# Tuning a minibinder against an HPt domain-containing protein

The target is an HPt domain-containing protein from an Alphaproteobacteria bacterium.

Target sequence: MAAESEALQLIADEFVNSLPERMTAIEMAFDTLAKAPSEADLLNDFYHKVHNLAGSSGTFGFSQFSEIARKILNFLEPSIKGLSPLTDDVIRIVDPVLQELILESRAPVQLEGWL

Starting binder: MSSEEESEAKRERIIRLIIRLVRKMMREDDDEAILEALREAYREAGPEFPQIRKFIERLIRFVEDRMAFRA

This is the structural model for those sequences.
């Protein structure tokens, strides 16, 4: 039990070690999207990157970090579903949430007993 | 090899496999193949490694969710 949990924690530690590169890619995808918000491929790319981060971080017990990422997904949902175009207003709303996500990524809080 | 040594070797092998599969998951490469490998790792772990089994189940759910989003 204790050795098993310790070994699995190495996986969560590897996830945290991957965060600088993943956040850089997400920030670049956001900047690219913000310059061309009507490009569906750019929207899908940014959305997929954030969605993968939200899912993986939640899986490894980083619930607060995952919820910040899901806020971004929620703002993008109408455009992903084709219900409305992605507007500059939405981009301006997402930007500070992304900055909050980047800040949290530097020392994300892991849920105690996450296994 | 004793029963305890055999069990420890199995645990180590399964953990190394899980780490490799998580790295592939992070690259978003071939989710169908990753899912099949996760299911096999689940079966191989068996009931003697319940925390490993629980973790594999969470990984399976994550991969399944990601695949459904793309479909």
């Amino acid at each position: 039990m204790a050795a098993e949990s310790e070994a699995l924690q190495l996986i969560a530690d590897e996830f945290v070690n991957s965060l600088p590169e993943r956040m850089t890619a997400i920030e670049m995808a956001f900047d690219t999207l913000a310059k061309a918000p009507s490009e569906a491929d750019l929207l899908n790319d940014f959305y997929h990157k954030v969605h993968n981060l939200a899912g993986s971080s939640g899986t490894f017990g980083f619930s607060q970090f995952s919820e910040i990422a899901r806020k971004i997904l929620n703002f993008l949902e109408p455009s992903i579903k084709g219900l409305s175009p992605l507007t500059d207003d939405v981009i301006r709303i997402v930007d500070p949430v992304l900055q909050e996500l980047i800040l949290e990524s530097r020392a994300p809080v892991q849920l105690e007993g996450w296994l | 090899m004793s029963s305890e040594e055999e069990s420890e070797a199995k645990r180590e092998r399964i953990i190394r496999l899980i780490i490799r599969l998580v790295r592939k998951m992070m690259r978003e490469d071939d989710d169908e193949a990753i899912l099949e490998a996760l299911r096999e790792a689940y079966r191989e772990a068996g009931p003697e490694f319940p925390q490993i089994r629980k973790f594999i189940e969470r990984l399976i759910r994550f991969v399944e969710d990601r695949m459904a989003f793309r479909a």

Every structure and binding effect here is a computed estimate that only experiments could confirm.

## I18V

Binder Ile18, in helix 1, rests against target Ile11. Is shortening it to valine a predicted upgrade or downgrade?

Result: Neither; a sideways move.

Val18 only grazes target Leu8, while new hydrogen bonds to target His48 and His51 appear elsewhere. The isoleucine's extra carbon seems dispensable. The starting design remains the current lead.

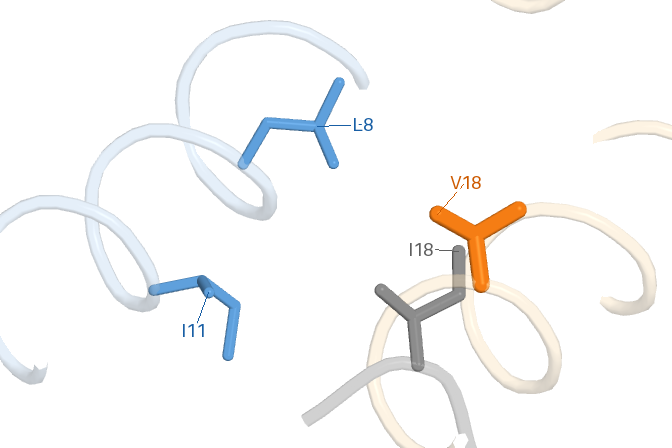
I18V beside target Leu8 and Ile11, with the old side chain gray, the new one orange and target residues blue. Throughout, dashed lines are the polar contacts of just the one model drawn; a bond that most other predictions lack is treated as absent in the text.

## F55W+R58Y

In binder helix 3, Phe55 sits against target Leu8, Ile11, Phe60 and Trp114, and Arg58 hydrogen bonds to the backbone of target Thr59 and Trp114. With tryptophan and tyrosine in their places, does predicted binding retain, exceed or fall short of the current lead's?

Result: It falls short.

The variant has no reliable modelled placement, so its contacts cannot be read. Two large rings may crowd this patch, though either could be responsible. Both are dropped.

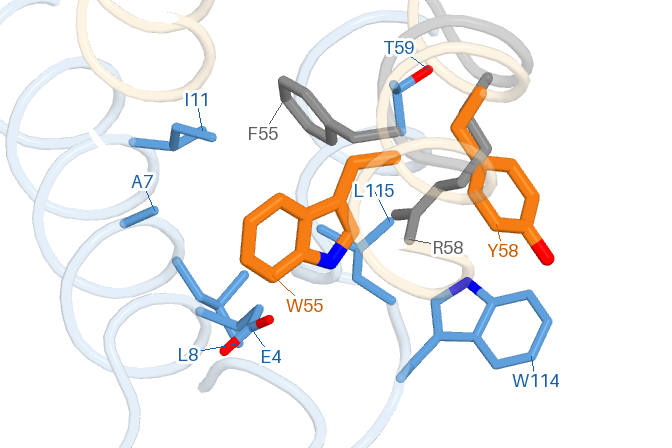
F55W+R58Y near target Leu8, Ile11, Thr59 and Trp114.

## E28H+Q51H

Binder Glu28, in a loop, hydrogen bonds to target Asn52, while Gln51 in helix 3 lies against target Glu4 and makes a backbone hydrogen bond with it. When both become histidine, does predicted binding drop?

Result: Yes, it drops.

How this variant would sit on the target is uncertain, leaving no contacts to explain the loss. Neither histidine is kept.

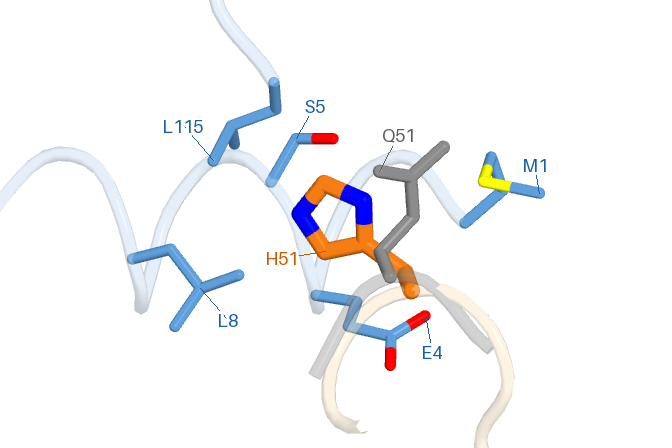
Q51H laid onto the earlier design's pose, near target Met1, Glu4, Ser5 and Leu115.

## F55L

Binder Phe55 meets the target's hydrophobic cluster of Leu8, Ile11, Phe60 and Trp114. Is predicted binding diminished with leucine here?

Result: No; it is greatly enhanced.

Leu55 keeps those partners and adds target Leu115. Nearby, binder Gln51 reaches target Leu8, Lys54 reaches target Leu115, and Arg58 gains a hydrogen bond to the backbone of target Gly58. A compact, branched side chain probably fits better than a flat ring, letting the helix settle closer. This variant becomes the current lead.

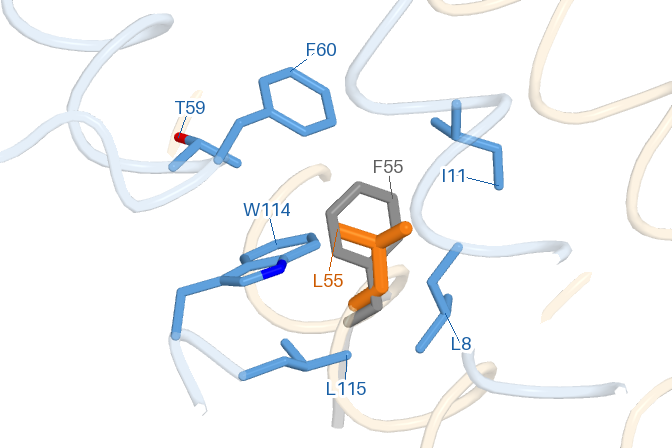
F55L among target Leu8, Ile11, Phe60, Trp114 and Leu115.

## K54Y+L55F

Binder Lys54 touches target Leu115, and Leu55 nestles in the adjoining hydrophobic cluster. Is adding tyrosine at 54 and restoring phenylalanine at 55 a predicted upgrade or downgrade?

Result: A large downgrade.

Tyr54 finds no lasting partner, and Phe55 misses target Ile11. Undoing the helpful leucine is the likely cause, although the tyrosine may contribute. The current lead keeps Lys54 and Leu55.

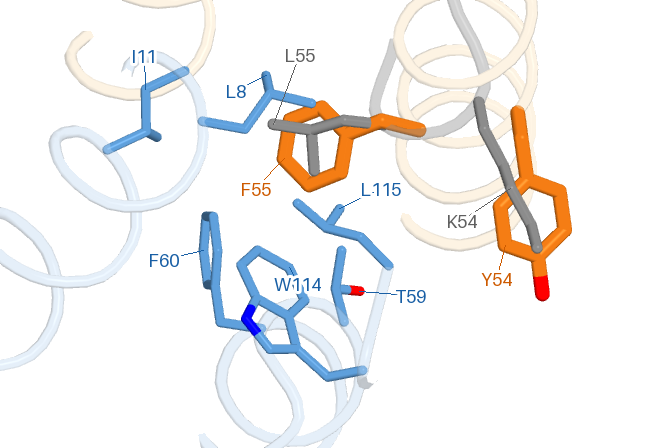
K54Y+L55F near target Leu8, Ile11, Phe60 and Leu115.

## R23G+F62H

Binder Arg23, in helix 1, forms a salt bridge with target Glu14, and Phe62 in helix 3 covers target Gly55 and Ser56. Do glycine and histidine, respectively, retain, exceed or fall short of the current lead's predicted binding?

Result: They retain it.

Gly23 gives up the salt bridge, while His62 keeps the ring's partners and adds target Asn52. Either both changes are mild or they offset each other. Neither is carried forward.

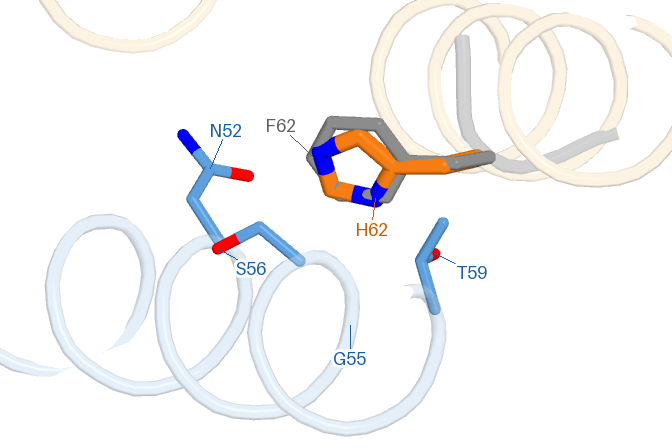
F62H beside target Asn52, Gly55, Ser56 and Thr59.

## R66Y

Binder Arg66, toward the end of helix 3, only brushes target Asn52. Does predicted binding drop with tyrosine here?

Result: No, it holds steady.

Tyr66 lies more fully against target Asn52, but binder Glu28 loses its hydrogen bond to that residue, so the trade may be even. Arg66 stays.

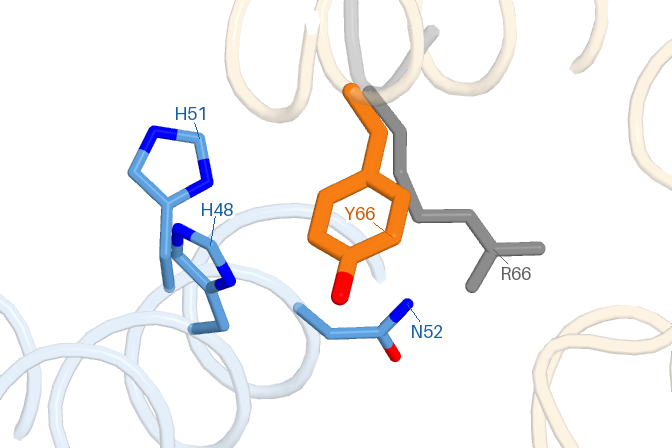
R66Y near target His48, His51 and Asn52.

## I15V+I19R

In binder helix 1, Ile15 touches target Ala7 and Ile11, and Ile19 touches target Ile11 and Glu14. Is predicted binding diminished when they become valine and arginine?

Result: No; it is enhanced.

Val15 keeps only target Ala7. Arg19 still leans on target Ile11 and now forms a salt bridge with target Glu14. Arginine plausibly suits this boundary, offering a hydrocarbon stem to one neighbor and a positive tip to the other, but its share of the gain is not isolated. Both substitutions join the current lead.

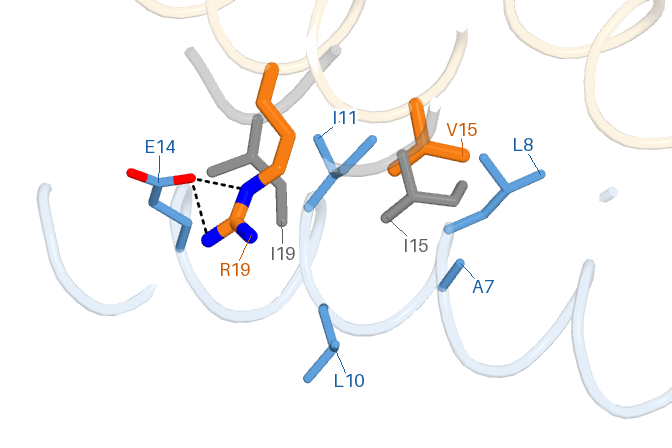
I15V+I19R beside target Ala7, Ile11 and Glu14.

## R11L+L55M

Binder Arg11, early in helix 1, lies against target Ala3 and Glu4. Leu55 currently touches target Leu8, Phe60 and Leu115. Are leucine at 11 and methionine at 55 a predicted upgrade or downgrade?

Result: A large downgrade.

Leu11 loses target Glu4, whereas Met55 adds target Thr59 and Trp114. Touching more residues need not mean a better fit: flexible methionine may fill the cluster less snugly, and removing a positive charge near a glutamate may also hurt. Both are discarded.

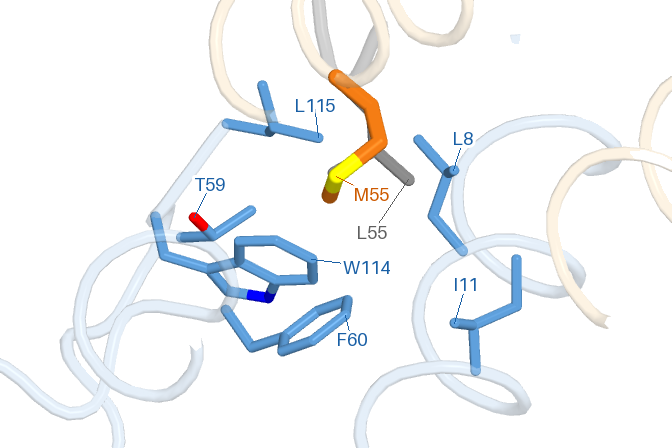
L55M among target Leu8, Thr59, Phe60, Trp114 and Leu115.

## R19Y+Q51S

Binder Arg19 pairs with target Glu14, and Gln51 touches and hydrogen bonds with target Glu4 and Ser5. With tyrosine at 19 and serine at 51, does predicted binding retain, exceed or fall short of the current lead's?

Result: It falls far short.

Tyr19 replaces the salt bridge with a neutral hydrogen bond, and the short Ser51 holds target Glu4 but loses Ser5. Lost charge pairing, lost reach or both could explain the decline. The current lead is unchanged.

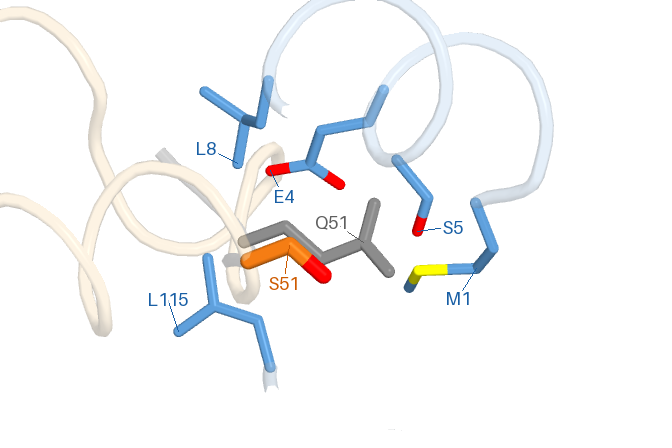
Q51S near target Met1, Glu4, Ser5 and Leu8.

## Q51L+F62Q

Binder Gln51 sits by target Glu4 and Ser5, and Phe62 lies over target Asn52, Gly55 and Ser56. Does predicted binding drop when they become leucine and glutamine?

Result: No, it climbs.

Leu51 keeps the backbone hydrogen bond with target Glu4 and adds the nonpolar target residues Met1 and Leu115. Gln62 hydrogen bonds to target Ser56 and Thr59, which a phenyl ring cannot do. Each side chain appears better matched to its surroundings, though the credit cannot be divided. The pair enters the current lead.

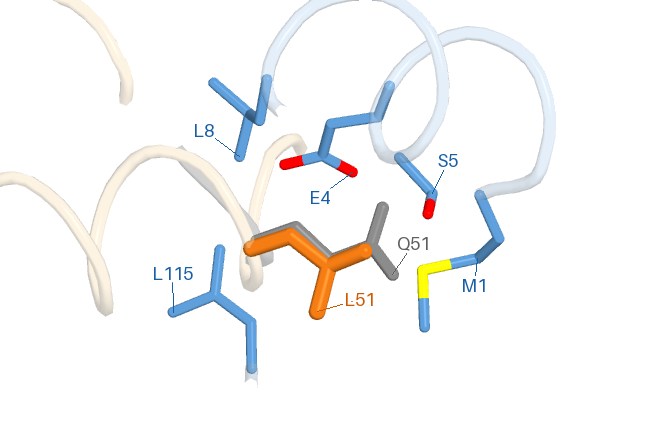
Q51L among target Met1, Glu4, Ser5 and Leu115.

## R66Y alongside Gln62

Binder Arg66 still makes only glancing contact with target Asn52. Is predicted binding diminished by tyrosine in this updated background?

Result: Yes, greatly diminished.

Tyr66 now meets target Tyr47, His48 and His51, and the binder shifts. Its Arg19 loses target Ile11, and its Val22 loses target Phe60. The ring may be gaining local contacts by pulling helix 1 out of place. A substitution that was neutral earlier is costly here, so Arg66 stays.

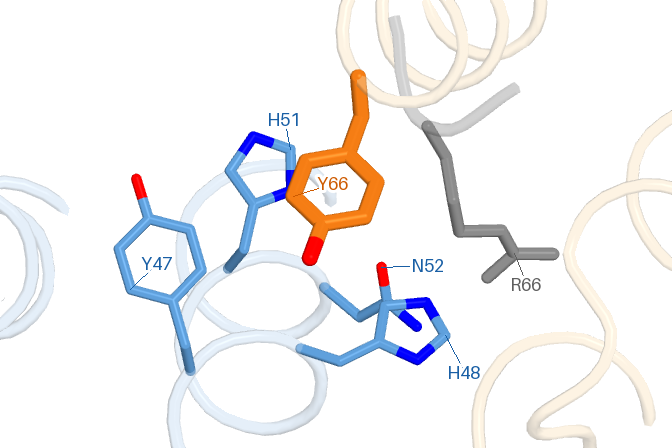
R66Y beside target Tyr47, His48, His51 and Asn52.

## R58K

Binder Arg58 hydrogen bonds to the backbone of target Thr59 and Trp114 and touches target Leu115. Is lysine a predicted upgrade or downgrade?

Result: Neither; a sideways move.

Lys58 preserves both hydrogen bonds while losing target Leu115. Another long side chain apparently serves just as well. The current lead keeps arginine.

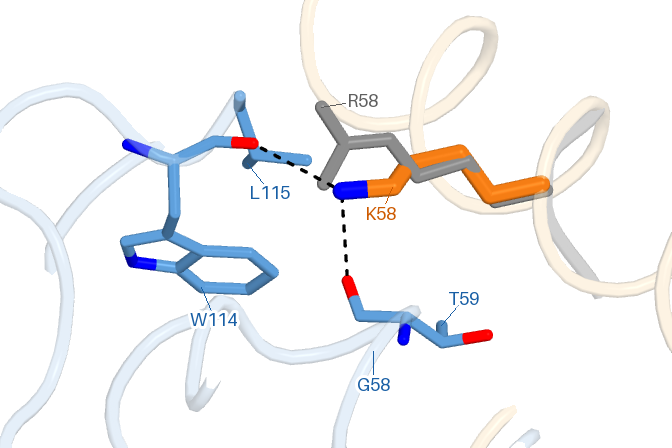
R58K near target Gly58, Thr59, Trp114 and Leu115.

## V22A+M26F

In binder helix 1, Val22 contacts target Ile11 and Phe60, while Met26 contacts target Phe15 and Arg22, with a backbone hydrogen bond to the latter. Do alanine at 22 and phenylalanine at 26 retain, exceed or fall short of the current lead's predicted binding?

Result: They fall far short.

Ala22 touches only target Glu14. Phe26 spreads onto target Ile11 and Phe60 but loses target Arg22, and contacts rearrange along helix 1. Moving bulk one turn along the helix probably disturbs its seating. Neither substitution is kept.

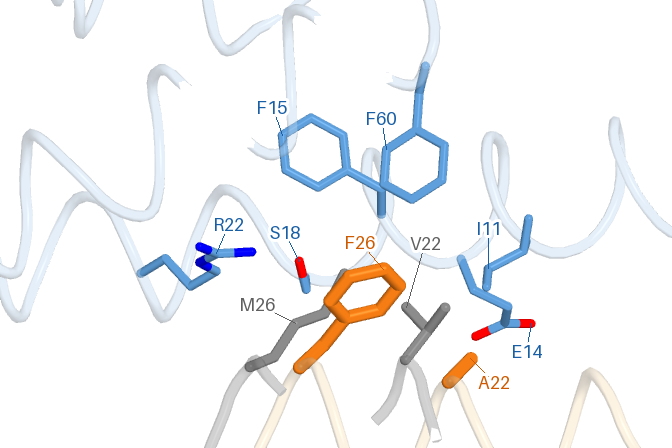
V22A+M26F near target Ile11, Glu14, Phe15, Arg22 and Phe60.

## E28D

Binder Glu28 reaches from its loop to hydrogen bond with target Asn52. Does predicted binding drop with the shorter aspartate?

Result: No, it holds steady.

Asp28 hydrogen bonds to target His48 instead, suggesting that this loop has no strong need for a particular partner. Glu28 remains.

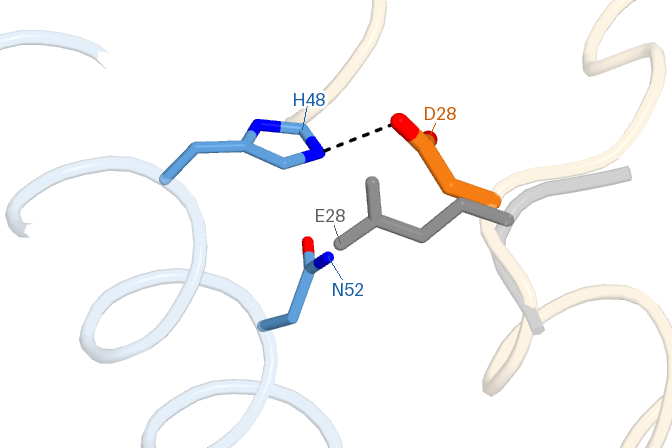
E28D beside target His48 and Asn52.

## L17K

Binder Leu17, in helix 1, makes no consistent contact with the target. Is predicted binding diminished by lysine here?

Result: No, it is undiminished.

Lys17 also stays clear of the target, which probably explains why the added charge matters so little. It is not adopted.

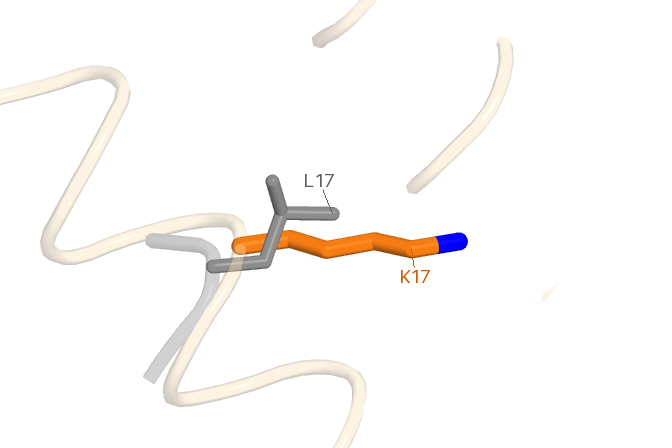
L17K, with no target residue close enough to be drawn.

## K54F

Binder Lys54 lies against target Leu115. Is phenylalanine a predicted upgrade or downgrade?

Result: Neither; a sideways move.

Phe54 touches the same leucine, while binder Leu55 and Arg58 lose it, so the ring may simply take over their contact. Its tolerance here also hints that position 55 drove the K54Y+L55F decline. Lys54 stays.

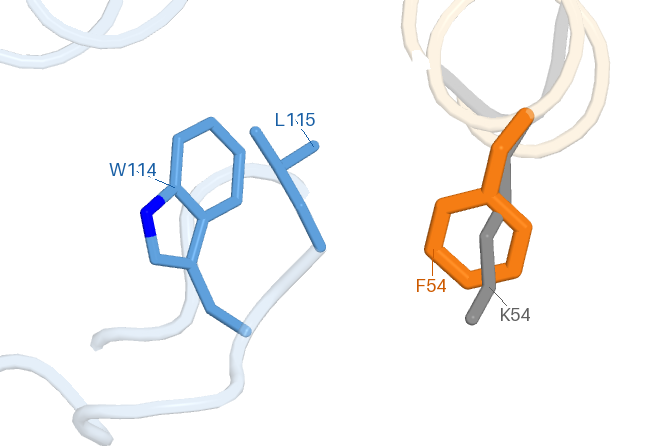
K54F next to target Trp114 and Leu115.

## R58M+F69N

Binder Arg58 hydrogen bonds to the target backbone at Thr59 and Trp114, and Phe69, at the end of helix 3, rests on target Tyr47 and His48. With methionine and asparagine there, does predicted binding retain, exceed or fall short of the current lead's?

Result: It is retained.

Met58 keeps touching target Thr59 but forfeits the hydrogen bonds. Asn69 gains one to target Tyr47 and touches target His51. Either the lost bonds matter little or the asparagine compensates. The pair is not carried forward.

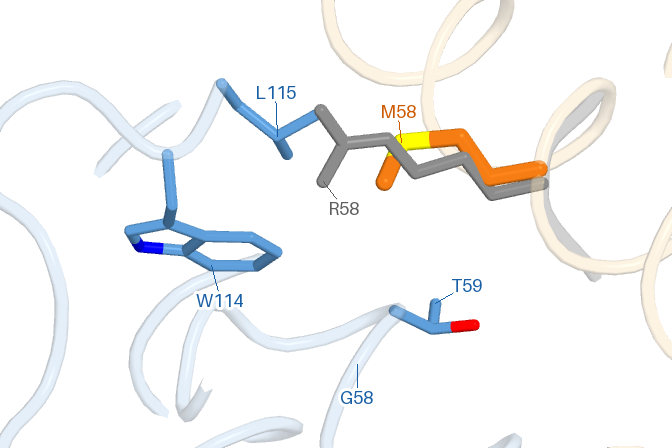
R58M near target Gly58, Thr59, Trp114 and Leu115.

## E28V

Binder Glu28 hydrogen bonds to target Asn52. Does predicted binding drop with valine, whose side chain cannot form such a bond?

Result: No, it holds steady.

Val28 has no persistent target partner. The hydrogen bond probably adds little, as is common where water competes for polar groups. Glu28 is kept.

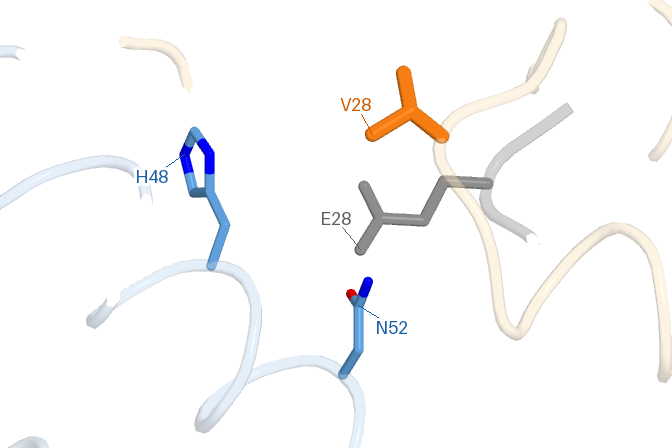
E28V near target His48 and Asn52.

## The final design

The best design overall is the Q51L+F62Q variant, which carries I15V+I19R+Q51L+F55L+F62Q relative to the start. It is predicted to bind far better than the starting binder, with a confidently modelled interface.

Final binder: MSSEEESEAKRERIVRLIRRLVRKMMREDDDEAILEALREAYREAGPEFPLIRKLIERLIRQVEDRMAFRA

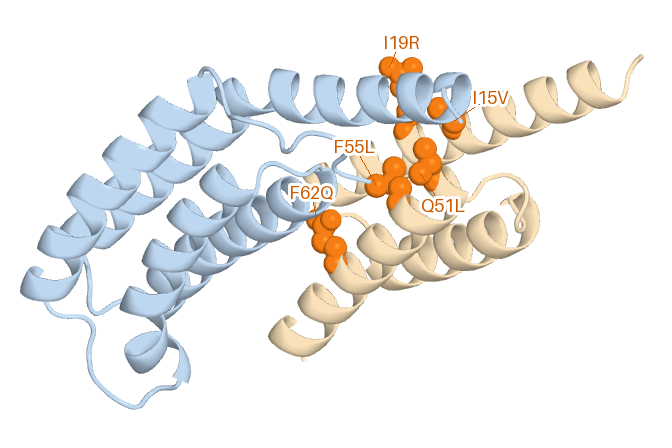
The final complex, with the target pale blue, the binder pale orange and side chains that differ from the start as orange spheres.

## What this target wants from a binder

The predictions favor medium-sized aliphatic side chains against the target's hydrophobic surface. The clearest case is leucine at binder position 55, facing target Leu8, Phe60, Trp114 and Leu115. Binder Leu51 extends that surface to target Met1, while binder Val22 and Met26 cover target Ile11, Phe15 and Phe60.

Beside this core, the predictions favor matched polar groups: arginine at binder position 19 for target Glu14, and glutamine at 62 for target Ser56 and Thr59. These, like Leu51, arrived in pairs, so their individual worth is inferred. Binder positions 17, 18, 28, 54 and 58 each tolerate at least one single substitution with little predicted effect.

The predictions argue against phenylalanine at binder position 55 and, in the final background, tyrosine at 66. Paired substitutions also counsel caution with tryptophan or methionine at 55, histidine or serine at 51, removing Arg11 or Arg19, and shifting bulk from 22 to 26. Side chains that fit without displacing the helices appear to serve better than those that merely touch more of the target.